Designing a minibinder against Bradyrhizobium AlkB

The target is the alpha-ketoglutarate-dependent dioxygenase AlkB from Bradyrhizobium.

Target sequence: MASFGYRYDYGSRRLECAEPIPPWLNGIVAAIQSFGGASTEIGQILCTEYDRGVGIGWHRDKPHFDRIFGLSLGSACKFRFRCRTENGWERFTLDAAPRSLYLMAGDARQIWEHSIPPVEAPRYSITFRTMVETVRGAKASR

Starting binder sequence: MKVVKQKMETLPDGRRRFTVEFDDGTRLSATVRDKDGKPPKKPKPILEELLGPLFDLLAALGLLDGEKSTLYMLDNGKLLEITYDPKEN

The two are predicted to dock like this:
Amino acid sequence: MASFGYRYDYGSRRLECAEPIPPWLNGIVAAIQSFGGASTEIGQILCTEYDRGVGIGWHRDKPHFDRIFGLSLGSACKFRFRCRTENGWERFTLDAAPRSLYLMAGDARQIWEHSIPPVEAPRYSITFRTMVETVRGAKASR
Amino acid sequence: MKVVKQKMETLPDGRRRFTVEFDDGTRLSATVRDKDGKPPKKPKPILEELLGPLFDLLAALGLLDGEKSTLYMLDNGKLLEITYDPKEN
Repeated sequence: MASFGYRYDYGSRRLECAEPIPPWLNGIVAAIQSFGGASTEIGQILCTEYDRGVGIGWHRDKPHFDRIFGLSLGSACKFRFRCRTENGWERFTLDAAPRSLYLMAGDARQIWEHSIPPVEAPRYSITFRTMVETVRGAKASR
Repeated sequence: MKVVKQKMETLPDGRRRFTVEFDDGTRLSATVRDKDGKPPKKPKPILEELLGPLFDLLAALGLLDGEKSTLYMLDNGKLLEITYDPKEN
């Protein structure tokens, strides 16, 4: 696992600076920012390898992050989504083929939880996250 | 890169498919469906202005290599699925 830009420290419950975004990712970052539009500024990149039998439990990404652009390579996976309703849970599942890109914004980021059940073979993930405006403002004041 | 051909068609299930071909022969197609895999209850226009930036993104990621790729956009309870499939006619 490799993290660039910002990382969240669970011990201190704060965002901290991580390794700078390496120059070989600049072209990809520029393309994502162009695709995402005028307000898209990537603040964190997380590269992760998930071995066979590894999944990710139900969660939302930390509130310091806004939009998530993801690239899933290797094995296929299921992106499960759920949200609380008056009468229980609403759920849906994306069957993400190999070589899937995804963008999570709005309700998918703020209301719905997501999970990935254990995969049948290795999966490789690269996620690019923007920061919430308030976090960028606080960072800039330093 | 320039669009040299574009086509809009209605699929048997009522969804619309928009296909663009660029001057290097690359094709992109897009369909709109809700999170349940069904046509949207209200039609949603396919966003032509996103296909150029999407092509540039796929190129930057090295995914214009003759293999299929799929983009999922999940926003405000809606799903837009966009497929790059260089082998599909």

All structures and outcomes here are computed predictions, and none has been tested experimentally.

1. What does L61F do in the binder's first helix? Result: The variant is a better predicted binder than the starting design, and L61F is carried forward. Leucine touches the target's I28 and L101. Phenylalanine keeps both and also reaches the target's I32, L71 and F128, while several nearby contacts shift. The larger ring probably fills this hydrophobic pocket between helix and sheet more completely.

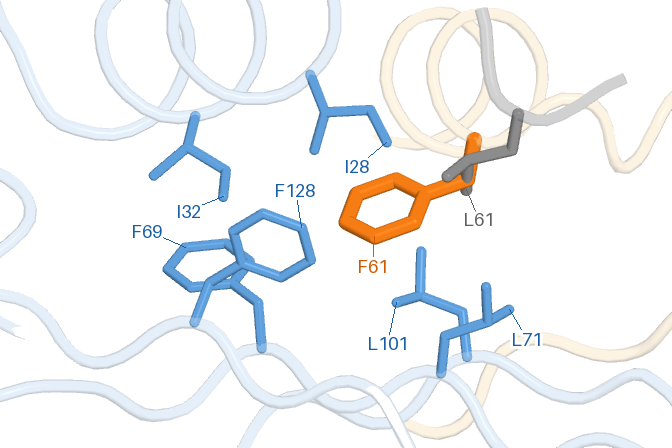
L61F, with the old side chain in gray, the new in orange, and target residues I28, I32, F69, L71, L101 and F128 in blue. Throughout, dashed lines are the polar contacts of just the one model drawn; the description keeps to bonds found in a majority of the models.

2. How does the same helix respond to L57P? Result: Computed binding goes down sharply from the best design so far, and L57 stays. This leucine lies against the target's A31, I32, F35 and F69. The variant cannot be placed reliably on the target, so its contacts are unknown, but proline probably distorts the helix as well as removing the leucine's packing.

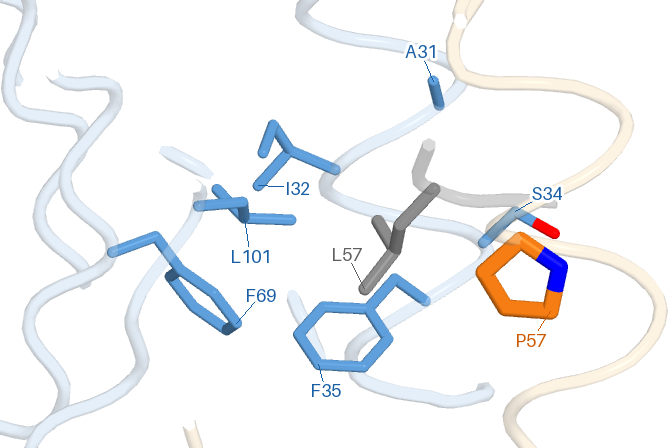
L57P beside target residues A31, I32, F35 and F69.

3. What about an aromatic ring there, with L57Y? Result: This is a far poorer predicted binder, and it is dropped. No dependable binding arrangement emerges. The space that leucine occupies between the target's helix and F69 may be too tight for tyrosine, or too nonpolar for its hydroxyl.

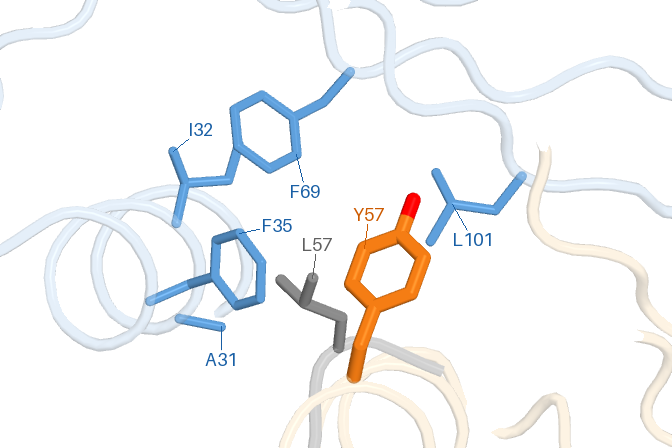
L57Y laid onto the earlier design's pose, near target residues A31, I32, F35 and F69.

4. What follows from D65P, in the binder loop after the first helix? Result: The variant scores far below the best design so far, so D65 remains. Aspartate forms a salt bridge with the target's R99, which proline cannot do. Proline may also bend the loop unfavorably, though the modelled complex is too uncertain to separate these effects.

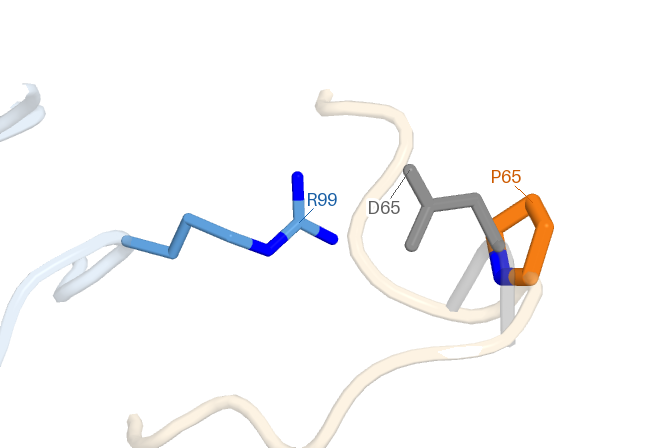
D65P next to the target's R99.

5. How does F61V fare? Result: It is expected to reduce affinity greatly, and F61 is retained. The phenylalanine reaches the target's I28, I32, L71, L101 and F128, whereas the valine variant has no well-defined position on the target. Valine is shorter than either leucine or phenylalanine and less suited to a helix, so it plausibly leaves the pocket underfilled.

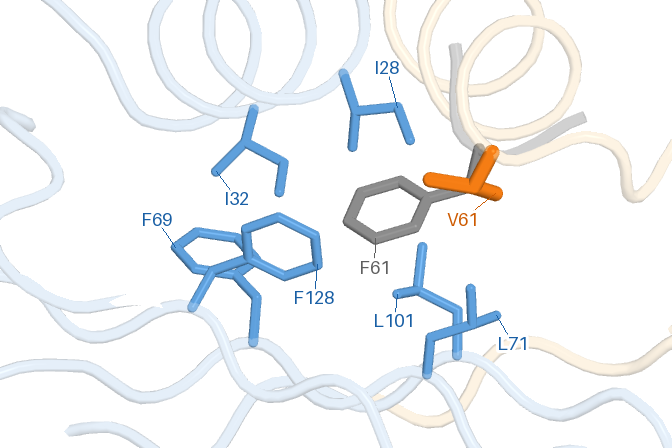
F61V among target residues I28, I32, L71, L101 and F128.

6. What does S69H change in the binder's fourth strand? Result: The modelled interface deteriorates, and serine stays. Serine only grazes the target's R99, while histidine rests against it. Among other shifts, the binder's E67 loses its packing with R99, and its L57 and L63 lose the target's F69 and L71, respectively. The added bulk may unsettle the neighboring contacts more than it contributes.

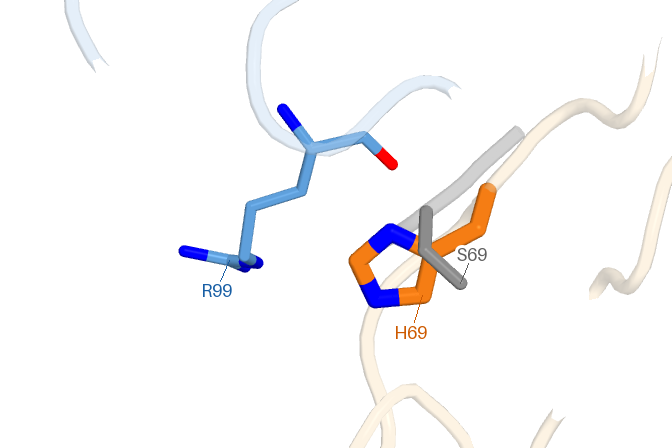
S69H alongside the target's R99.

7. What happens when L57R puts a charge on the binder's helix? Result: Computed binding drops steeply, and the substitution is discarded. There is no trustworthy complex to inspect. The leucine's partners on the target, A31, I32, F35 and F69, are all nonpolar, so burying a long, charged arginine among them is probably costly.

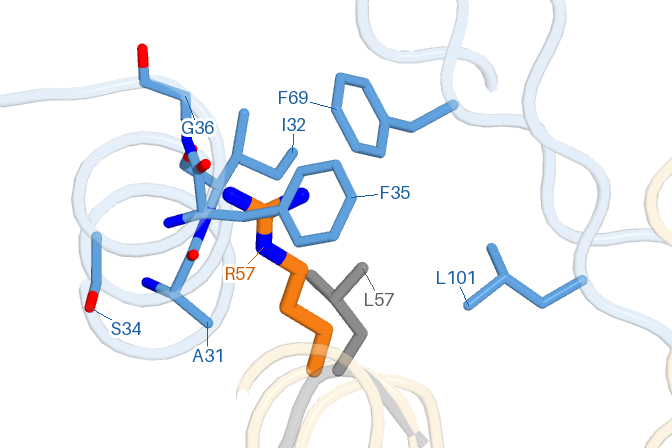
L57R overlaid on the earlier design's pose, with target residues A31, I32, F35 and F69.

8. What is the effect of Y72D in the binder's fourth strand? Result: The variant is a much poorer predicted binder, so Y72 is kept. Tyrosine lies across the target's L94, A96, S100 and Y102 and hydrogen bonds to the backbone of A97, while its own backbone pairs with the target's L101 and L103. With aspartate, the binder's placement is uncertain. A short, charged side chain probably covers this surface badly and may weaken the strand.

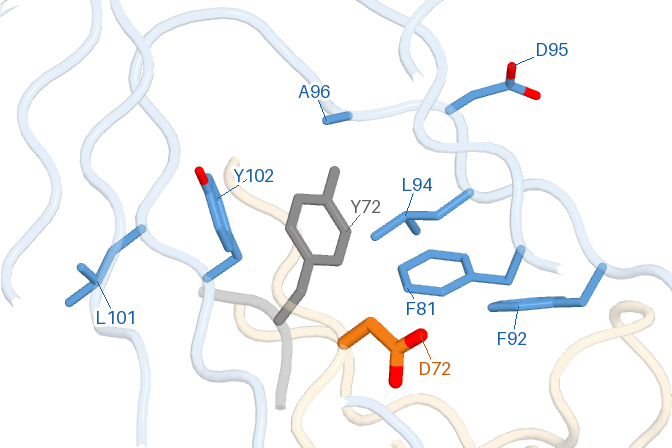
Y72D laid onto the earlier design's pose, near target residues L94, D95, A96 and Y102.

9. How does the binder's loop take L63N? Result: This round scores far below the best design so far, and leucine remains. L63 makes a hydrophobic contact with the target's L71. Polar asparagine would presumably be a poor replacement for that anchor, although no reliable arrangement is available to confirm it.

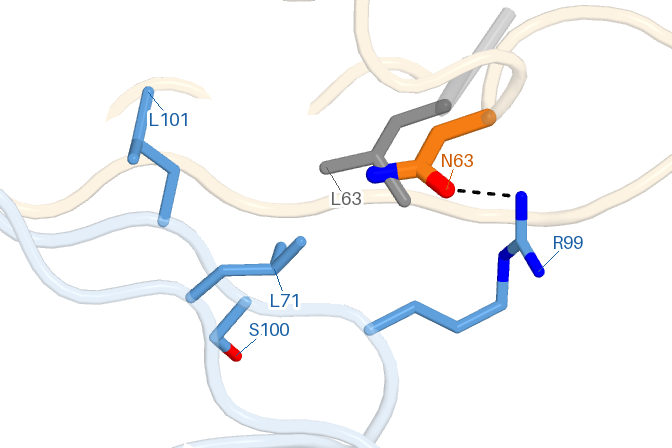
L63N with target residues L71, R99, S100 and L101.

10. What does K68Y do further along that loop? Result: A large reduction in affinity is expected, and K68 stays. The lysine hydrogen bonds to the target's R99 through its backbone, which tyrosine could in principle also do. Yet the variant finds no convincing position on the target, and the contacts do not explain why.

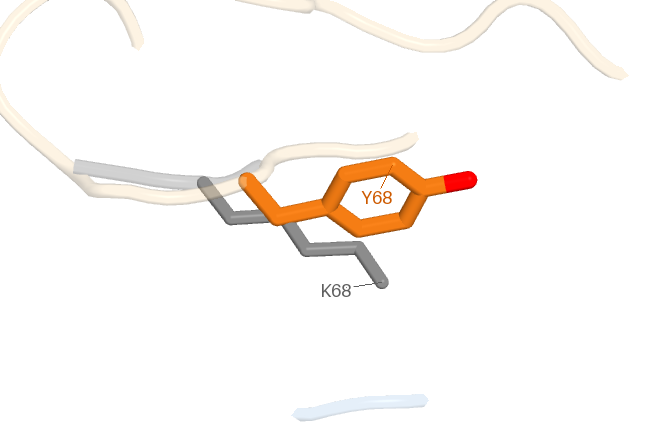
K68Y, with no target residue close enough to be drawn.

11. Where does L57N lead? Result: Computed binding falls far below that of the best design so far, which keeps its leucine. The variant's contacts cannot be read with confidence. Asparagine is close to leucine in size, which suggests that the patch around the target's I32, F35 and F69 needs hydrophobic character as well as fit. Asparagine's weaker tendency to form helices may also matter.

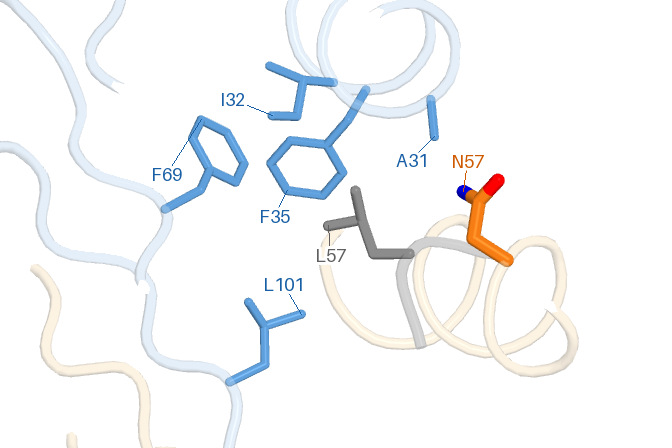
L57N overlaid on the earlier design's pose, beside target residues A31, I32, F35 and F69.

12. How does L74I, in the binder's fourth strand, compare? Result: Computed binding is about the same, and L74 is retained. Leucine touches the target's F81, F92 and L94, and isoleucine trades F92 for A108. Both keep the backbone hydrogen bonds to the target's L103 and A105, so this site seems to accept either hydrophobic shape.

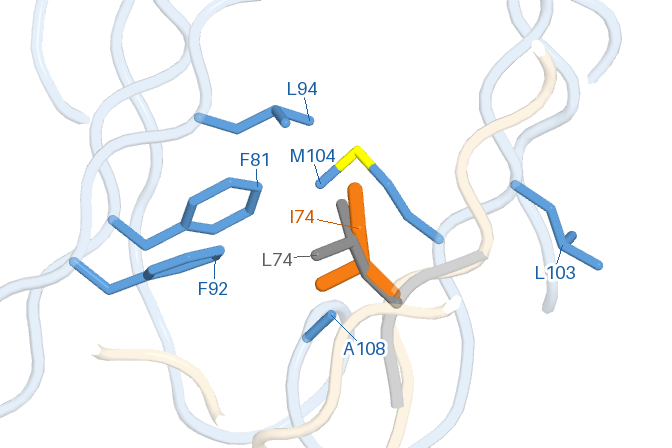
L74I among target residues F81, F92, L94, L103 and A108.

13. What comes of K35Y, in another binder loop? Result: The modelled interface improves greatly, and K35Y is carried forward with L61F. Lysine forms a salt bridge with the target's E90 and lies against F92 and W112. Tyrosine gives up E90, keeps both aromatic neighbors, and adds packing and a hydrogen bond with the target's D107. A ring with a polar tip appears to suit this site better, even though the binder's D75 now sits near the like charge of D107.

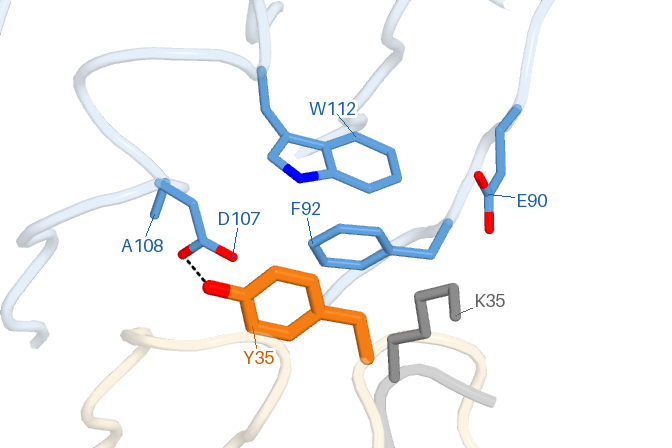
K35Y with target residues E90, F92, D107 and W112.

14. What happens when Y72F removes a hydroxyl from the binder's strand? Result: The variant scores far below the best design so far, now L61F+K35Y, and is set aside. Phenylalanine preserves the strand pairing and the contacts with the target's L94, S100 and Y102. It loses the contact with the target's A96 and the hydrogen bond to the backbone of A97, which points to an important role for the hydroxyl.

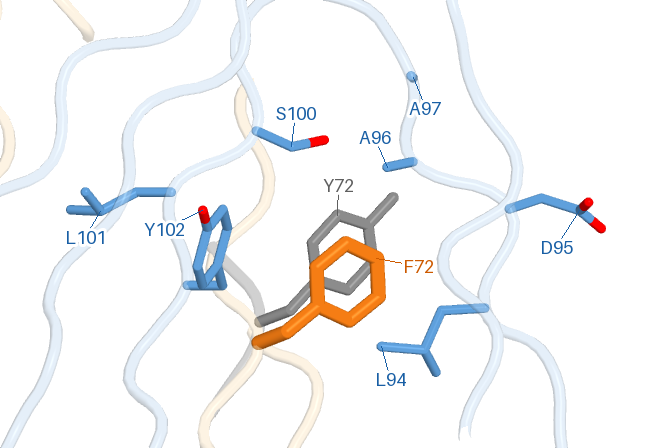
Y72F beside target residues L94, A96, A97, S100 and Y102.

15. And what does Y72Q do at that position? Result: Predicted affinity is essentially unchanged, and tyrosine stays. Glutamine keeps the strand pairing and the contact with the target's L94 but loses the ring's other packing. It hydrogen bonds to the target's backbone at D95 in place of A97. Tyrosine and glutamine side chains can both donate a hydrogen bond, unlike phenylalanine or charged aspartate, so donation seems to matter more here than the ring.

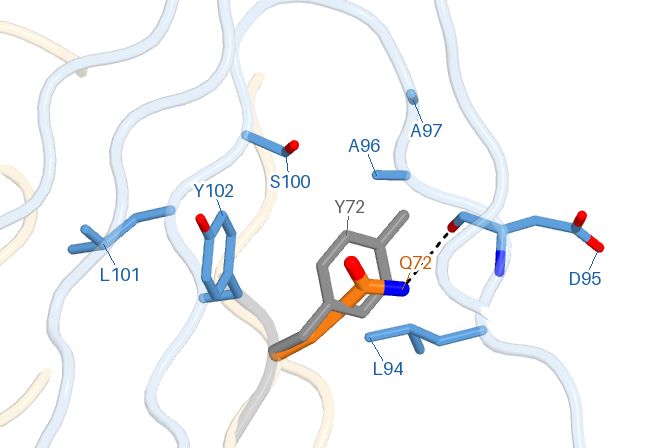
Y72Q near target residues L94, D95, A96 and A97.

16. What is the outcome of L57A in the binder's helix? Result: Computed binding goes down a long way, and L57 is kept. Leucine sits against the target's A31, F35 and F69, whereas alanine only brushes A31 and L101. Because alanine suits helices well, lost hydrophobic packing is the likely cause. The binder's E67 also loses a backbone hydrogen bond to the target's R99.

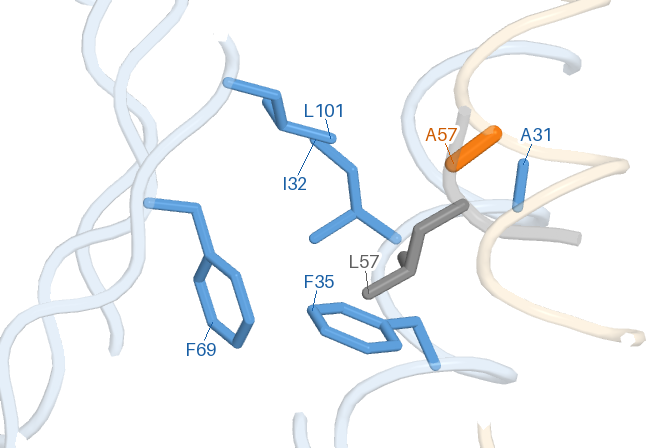
L57A with target residues A31, I32, F35, F69 and L101.

17. How does P53K, a turn earlier in that helix, affect the design? Result: It is expected to enhance affinity, and it joins L61F+K35Y in the best design so far. Proline and lysine both touch the target's F35, and nothing else changes, so the contacts do not explain the gain. One possibility is that replacing proline lets the helix form more regularly.

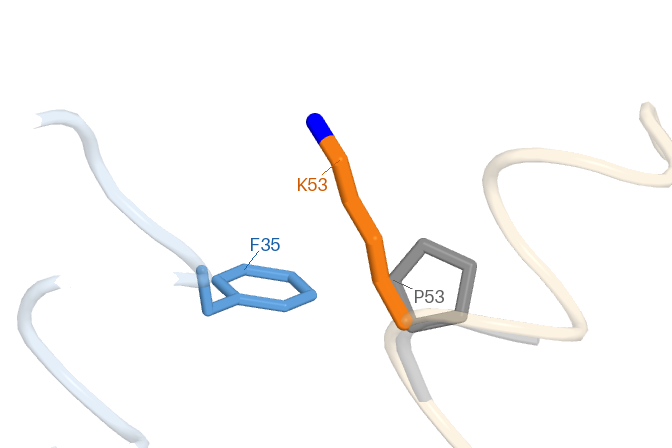
P53K next to the target's F35.

18. What does L63I do in the loop after the binder's helix? Result: The modelled interface deteriorates severely, and leucine stays. L63 rests on the target's L71 and R99. Isoleucine lies against the target's S100 instead and hydrogen bonds to R99 through its backbone. The binder's S69 also gains a bond to R99, but its E67 and K68 lose theirs. Branching close to the backbone may rearrange the loop and pull it off its hydrophobic anchor.

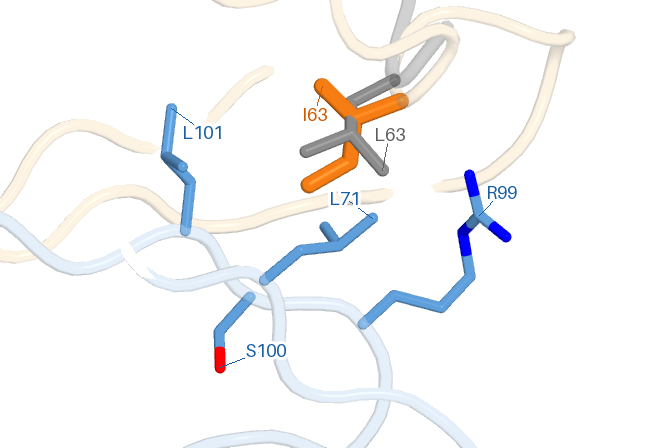
L63I among target residues L71, R99, S100 and L101.

19. How does M73W fare in the binder's fourth strand? Result: The variant is a poorer predicted binder, so M73 remains. Methionine touches the target's L103, and tryptophan adds the target's F35, while the binder's Y35 loses its packing against the target's D107. The bulky ring may nudge the binder enough to cost more than the added contact brings.

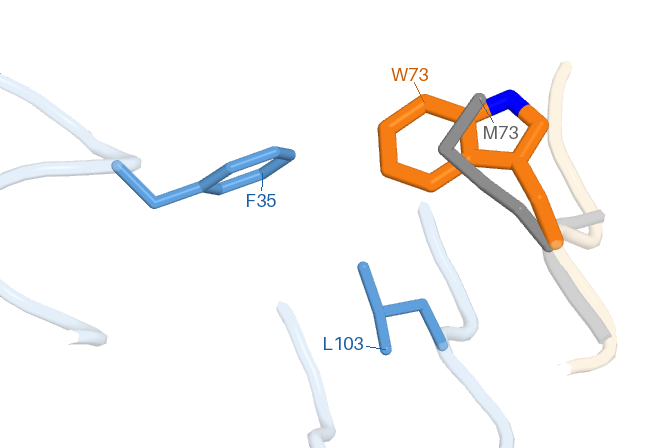
M73W beside target residues F35 and L103.

The best design overall is K35Y+P53K+L61F. It is a far better predicted binder than the starting design, and its interface is modelled with confidence.

Final binder sequence: MKVVKQKMETLPDGRRRFTVEFDDGTRLSATVRDYDGKPPKKPKPILEELLGKLFDLLAAFGLLDGEKSTLYMLDNGKLLEITYDPKEN

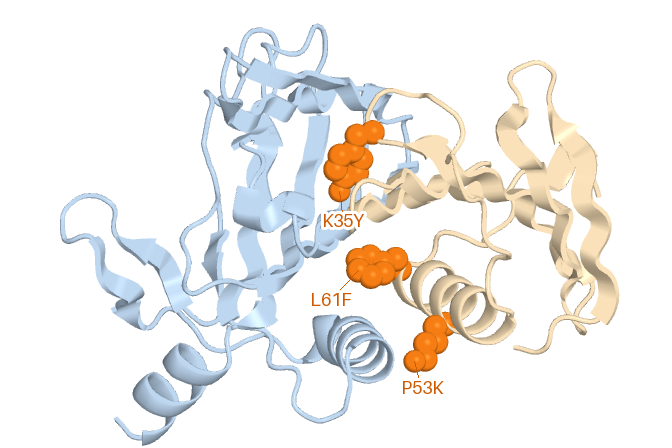
The whole final complex, with the target in pale blue, the binder in pale orange and the side chains that differ from the start as orange spheres.

The predictions favor a binder that extends the target's sheet, pairing the backbone of binder residues T70, Y72 and L74 with the target's R99, L101, L103 and A105. On this binder strand, position 72 appears to need a side chain that can donate a hydrogen bond to the target's backbone around D95 to A97, as tyrosine and glutamine do. Position 74 accepts leucine or isoleucine, while serine is preferred to histidine at 69 and methionine to tryptophan at 73.

On the binder's helix, the predictions favor phenylalanine at 61 for the pocket lined by the target's I28, I32, L71, L101 and F128. They also favor leucine at 57, against the target's A31, I32, F35 and F69, and lysine over proline at 53. In the binder's loops, they favor tyrosine at 35 to meet the target's F92, W112 and D107, leucine at 63 against the target's L71, and aspartate at 65 to pair with the target's R99.

The binder changes to avoid, by these predictions, are a small, polar, charged or proline residue at 57, valine at 61, and phenylalanine or aspartate at 72. The binder's stretch from 63 to 69 around the target's R99 also calls for care, since every substitution tried there lowers computed binding, even leucine to isoleucine.